Q: The feature that stands out at this site is a phenylalanine on a loop, right beside a cysteine. The target is a glutathione peroxidase from Rhodospirillales, one of a family of enzymes that reduce peroxides, and the binder is a nanobody. What are the two chains?

A: Both are numbered sequentially from the first residue shown.

Target sequence: MPELRRRMVAGGLLGSLAAAPAVADPTAFDFGFEALEGGALPLSEFRGRVLLVVNTASFCGFTPQYAALQRLHDRYTERGLVVVGVPSEDFNQESGDARRVREFCDTMFGITFPMAGLTHVRGPGAHPFFAWAARRAGPVRWNFHKYLVARDGMHVAGFTSHIPPDAPEVLRLLHTKLSATA

Starting nanobody: QVQLVESVGGLVQPGDSLRLSCAASGPTFDNYILAWFRQVPGKEREFVSHIWSDGVTRYADSVEGRFTISRDSAKRTVYLQMNTLAPEDTAAYYCAAVYNYRDSSGKNDWSISWGQGTLVTVSS

The phenylalanine is F59 of the target and the cysteine is C60. Around them lie P64, A67, R100, F104, M108 and F109, a largely greasy surface with charges at its rim. The structures are computed, and each effect reported here rests on an interface score from a structure prediction model, not on a measurement.

Q: Take the binder's L34M in CDR1 together with D54N in CDR2. How does that variant do?

A: Predicted binding is stronger, and both edits are carried forward. Neither L34 nor D54 has a steady contact with the target beforehand. Afterwards M34 still has none, while N54 comes just within reach of the target's G61. That is too little to explain the gain, and the pair can't be separated.

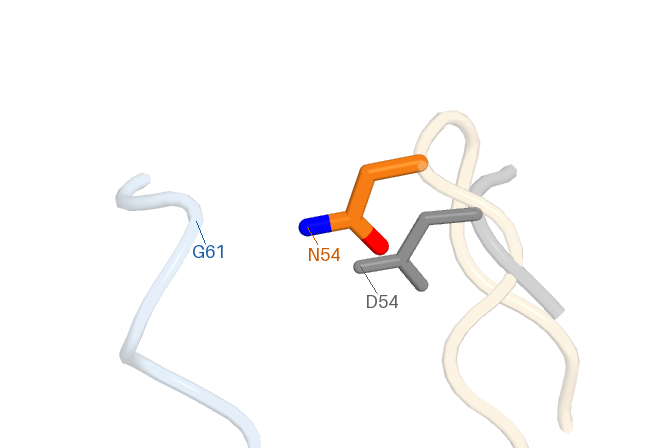
Close-up of D54N near the target's G61, with the old side chain in gray, the new one in orange and target residues in blue. Each close-up shows one of several predicted models, with close polar atoms joined by dashes; some don't hold up in repeat predictions, and the text doesn't count them.

Q: Next is V56S, also in CDR2, where V56 lies against the target's P64. What does a small polar side chain do there?

A: It is predicted to be beneficial, so S56 joins the best design so far. The serine still touches P64, just as the valine did. The contacts therefore don't show where the gain comes from; they show only that a small polar side chain is accepted beside this proline.

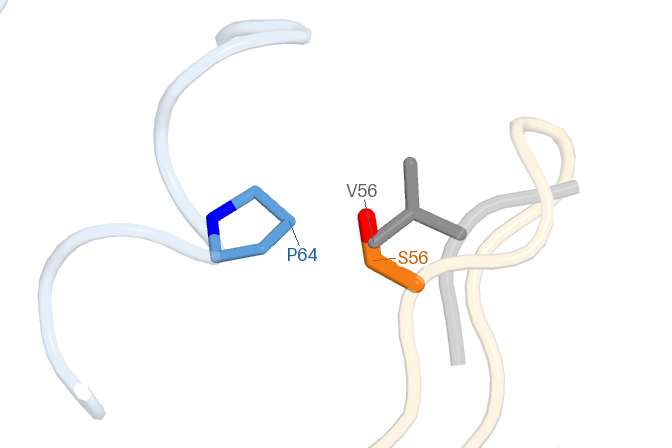
Close-up of V56S beside the target's P64.

Q: Now S56N comes with R58K. R58 lies against the target's A67 and F109, and its side chain hydrogen-bonds to the backbone of M108 and F109. Does the variant hold up?

A: It ranks lower, and neither edit is kept. N56 still meets P64, and K58 still covers A67 and F109, but both hydrogen bonds from position 58 are gone. Their loss may contribute, though the larger side chain at 56 could matter too, and this variant can't divide the blame.

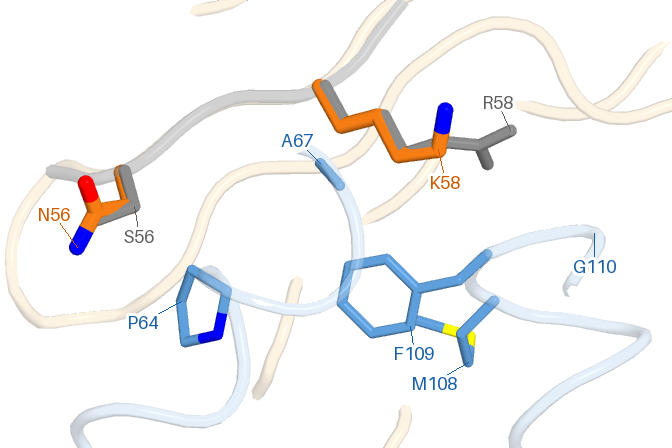
Close-up of R58K and S56N, with the target's P64, A67, M108, F109 and G110.

Q: What about S56E alone, which puts a longer, negatively charged side chain against P64?

A: Predicted binding is weaker, and S56 stays. E56 touches the same proline, so the contact list hardly changes. A likely reason is that P64 offers a charged group nothing in return, whereas serine is small and uncharged.

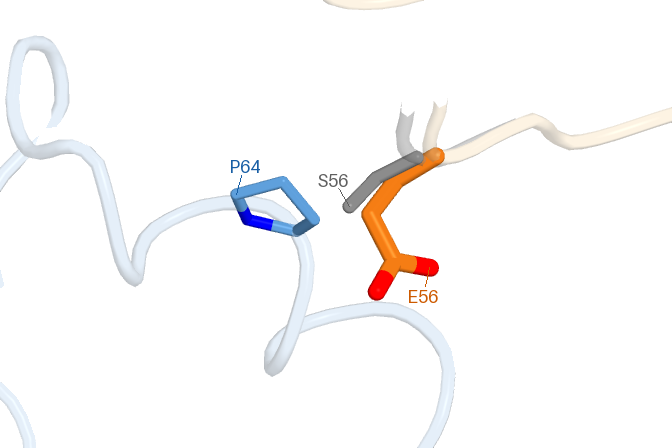
Close-up of S56E beside the target's P64.

Q: Moving to CDR3, consider V98A with N108S. V98 sits against the target's M108. The binder's own N108 touches F59 and, through its side chain, hydrogen-bonds to N92, both to its side chain and to its backbone. What happens when both residues are trimmed?

A: The variant ranks much lower and is dropped. A98 still reaches M108 and S108 still reaches F59, but the hydrogen bonds from position 108 to N92 disappear, as does one from the binder's R102 to N92. Both new side chains are smaller, which probably leaves the contacts thinner. Which edit does more harm is not settled here.

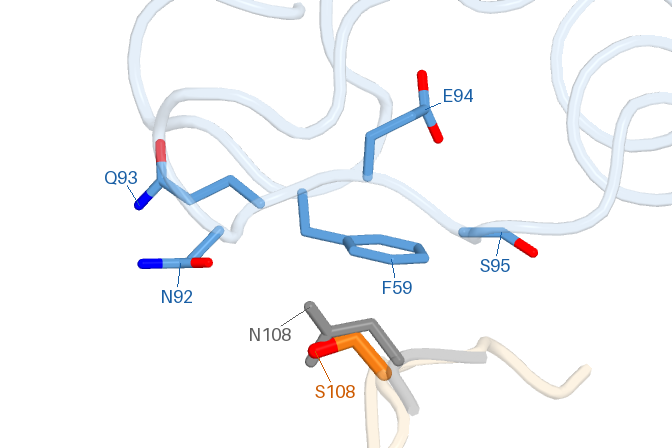
Close-up of N108S, with the target's F59, N92, Q93, E94 and S95.

Q: W52 in CDR2 spreads over the target's T63, P64, F104 and F109. What if it becomes threonine, W52T?

A: This edit is predicted to be strongly deleterious, and W52 remains. T52 keeps only P64 and gives up the other three residues. A small, partly polar side chain seems a poor substitute for a broad aromatic one on this greasy patch.

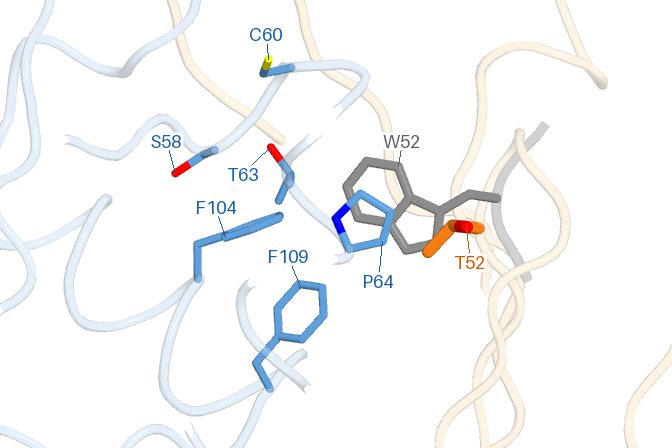
Close-up of W52T, with the target's S58, C60, T63, P64, F104 and F109.

Q: Back in CDR3, N100D is paired with N108Q. N100 rests against F59, and N108 has the contacts already described. Does the pair change the ranking?

A: Barely: the variant is predicted to be neutral, and the best design so far stands. D100 still meets F59. Q108 keeps F59 and adds Q93, but its hydrogen bonds to N92 are lost, along with R102's. So the loss of those bonds need not be costly, at least when a side chain as long as glutamine fills position 108. An offsetting effect between the two edits can't be excluded.

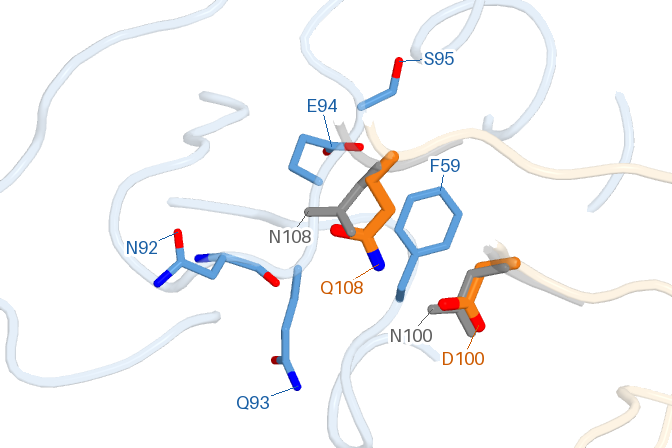
Close-up of N108Q and N100D, with the target's F59, N92, Q93, E94 and S95.

Q: Position 52 again, this time W52V. Valine is close to threonine in size but entirely nonpolar. Where does it land?

A: Level with the best design so far, which is left unchanged. V52, like T52, touches only P64. Here, however, the binder's Y32 moves into contact with S58 and F59 and hydrogen-bonds to the backbone of S58. Those new contacts may make up for the lost tryptophan surface, and a nonpolar side chain plausibly suits the patch better than threonine does.

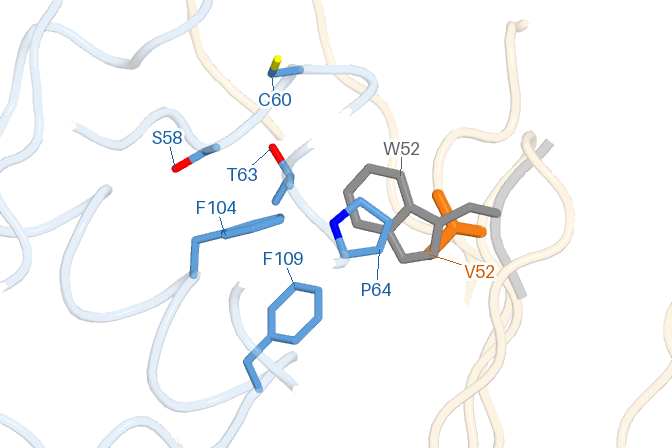
Close-up of W52V, with the target's S58, C60, T63, P64, F104 and F109.

Q: R58V removes a long charged side chain and its two hydrogen bonds to the backbone of M108 and F109. Is that a loss?

A: No, predicted binding is stronger, and V58 is carried forward. The valine touches P64 and F109, and the binder's framework residue F47 now reaches M108 and F109. More greasy contact probably outweighs the lost hydrogen bonds. One blemish appears: the binder's D61 sits close to the target's D74, two negative charges together.

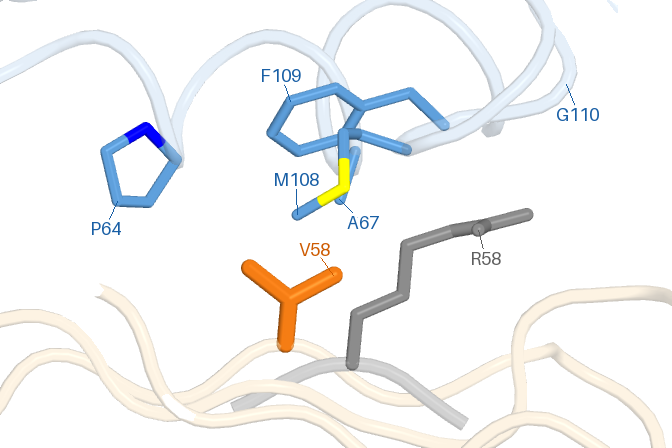
Close-up of R58V, with the target's P64, A67, M108, F109 and G110.

Q: H50 in CDR2 touches M108 and F109, and its side chain hydrogen-bonds to the backbone of M108. Would the larger ring of H50W cover more?

A: It does not, and the variant ranks far lower, so H50 stays. W50 keeps M108 and the hydrogen bond but loses F109. F47 also lets go of both M108 and F109, while I33 gains M108 and V58 gains A67. The likeliest reading is that tryptophan is too bulky here and pushes its neighbors out of place.

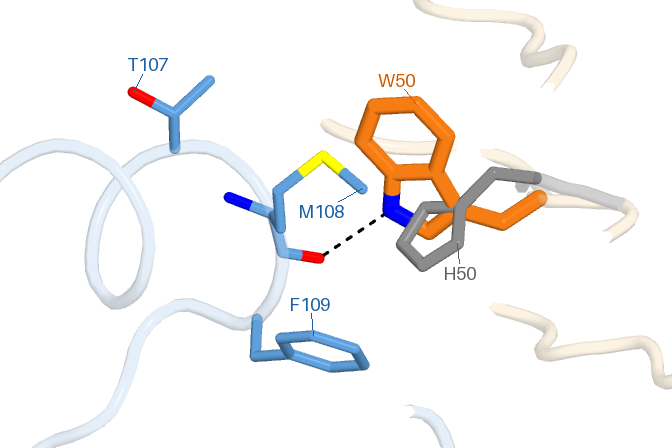
Close-up of H50W, with the target's T107, M108 and F109.

Q: Two CDR3 residues change next: R102S and W110V. R102 hydrogen-bonds to N92. W110 covers F59, R100, E103 and F104, and hydrogen-bonds to R100 through its backbone and to R100's backbone through its side chain. How much is lost?

A: A great deal: predicted binding is much weaker, and both edits are rejected. S102 has no steady contact, and V110 keeps only F104, with both hydrogen bonds to R100 gone. N108 also leaves F59, while I33 gains F59 and F37 gains M108. The loss of a large aromatic surface is a plausible main cause, but the two edits are not tested apart.

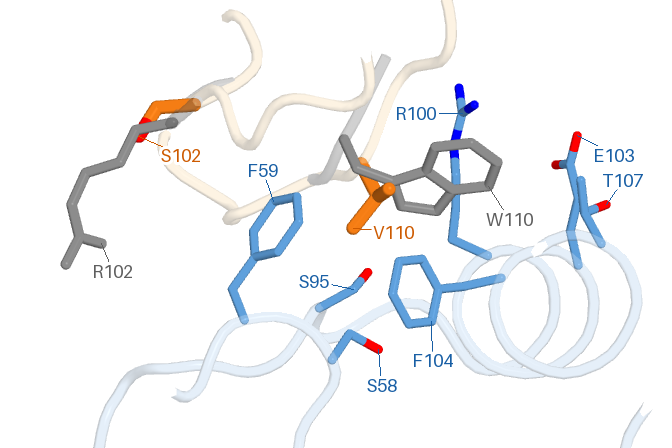
Close-up of W110V and R102S, with the target's S58, F59, S95, R100, E103, F104 and T107.

Q: If a nonpolar side chain sits at 58, how does a larger aromatic one, V58Y, compare?

A: It is predicted to be highly deleterious, and V58 is retained. Y58 touches P64 and A67 but no longer F109, and F47 loses M108. Tyrosine is probably too large for this spot, so that its extra surface costs contacts nearby.

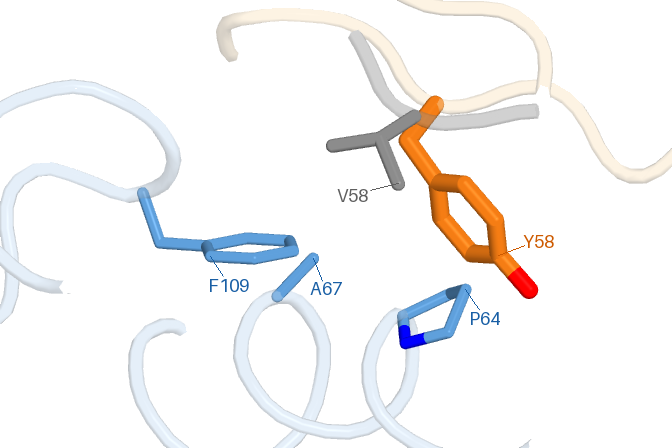
Close-up of V58Y, with the target's P64, A67 and F109.

Q: N100H sets an aromatic ring against the target's F59. Does ring against ring help?

A: There is no real change in the ranking, and N100 is kept. H100 meets F59 just as the asparagine does. The close approach of D61 to D74 is relieved, yet that brings no visible gain.

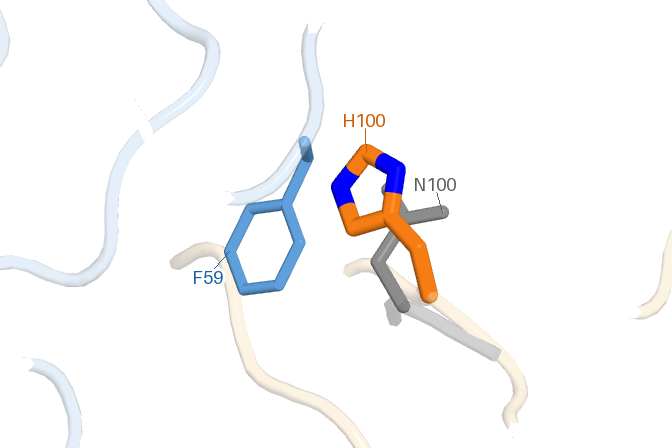
Close-up of N100H beside the target's F59.

Q: N108R offers a long, positively charged side chain where N108 meets F59 and N92. What is its effect?

A: Neutral, by prediction, so N108 stays. R108 still lies against F59 and still hydrogen-bonds to the backbone of N92, losing only the bond to N92's side chain. That one bond appears to be dispensable.

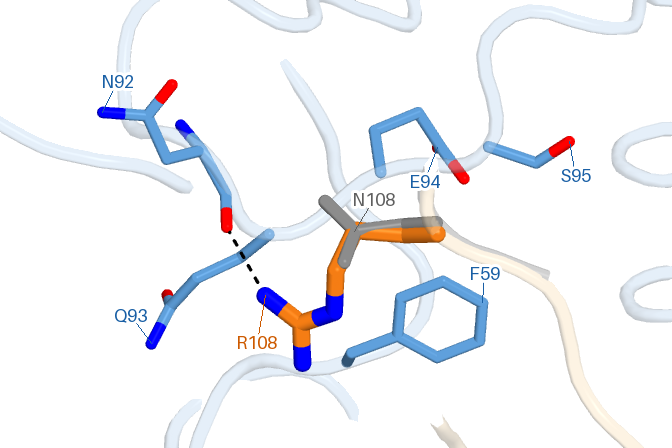
Close-up of N108R, with the target's F59, N92, Q93, E94 and S95.

Q: And V98P, which swaps one nonpolar residue for another against M108?

A: The variant ranks far lower, and V98 is kept. P98 has only a marginal contact with M108, and N108 comes away from F59; F37 gains M108, but evidently that is not enough. Being nonpolar is not sufficient at 98, and the shape of valine seems to matter.

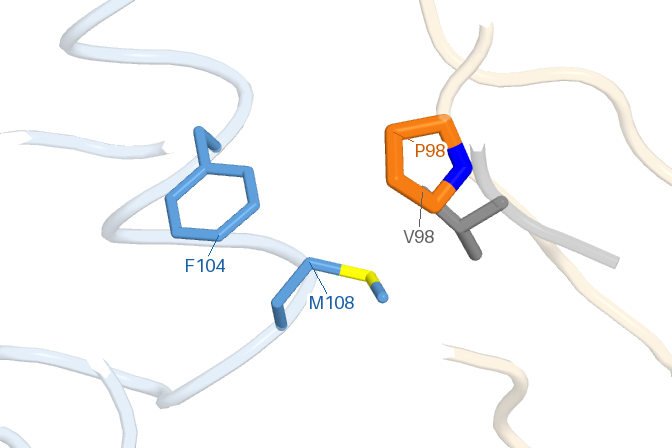
Close-up of V98P, with the target's F104 and M108.

Q: Which design comes out on top, then?

A: The one carrying L34M, D54N, V56S and R58V, whose predicted binding is far stronger than that of the starting nanobody.

Final nanobody: QVQLVESVGGLVQPGDSLRLSCAASGPTFDNYIMAWFRQVPGKEREFVSHIWSNGSTVYADSVEGRFTISRDSAKRTVYLQMNTLAPEDTAAYYCAAVYNYRDSSGKNDWSISWGQGTLVTVSS

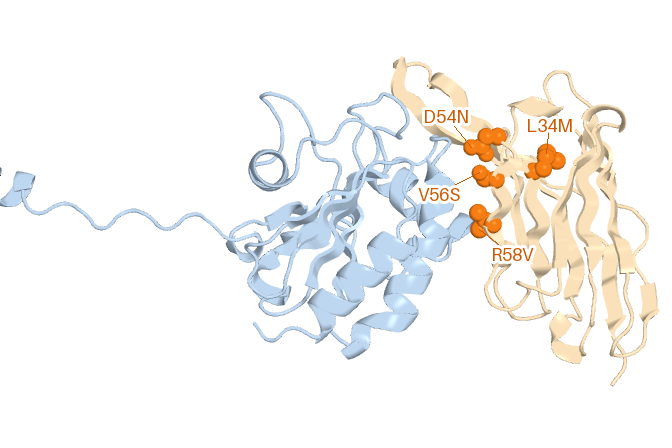
The whole final complex, with the target in pale blue, the binder in pale orange and the side chains that differ from the start as orange spheres.

Q: What does this target want from a binder?

A: The predictions favor a close, mostly nonpolar fit over P64, M108 and F109, joined to a CDR3 that grips F59 and the R100 region.

At 58, a compact nonpolar side chain is favored: valine beats arginine, and tyrosine is far worse. At 56, serine ranks above valine and glutamate, and asparagine fared poorly alongside R58K. At 52, tryptophan or valine serves, but threonine does not. H50 should not grow into tryptophan.

In CDR3, V98 is worth keeping: proline there is strongly disfavored, and alanine failed in company with N108S. W110 looks like an anchor, though it was only changed together with R102. Positions 100 and 108 are more forgiving. Histidine at 100 and arginine at 108 are each neutral, as is the pair of aspartate at 100 and glutamine at 108.

Charge is best matched at the rim, where the model pairs the binder's D109 with R100 and its E64 with R71, although neither pairing was tested by an edit. What to avoid is bulk at 50 and 58, and a negative charge against P64.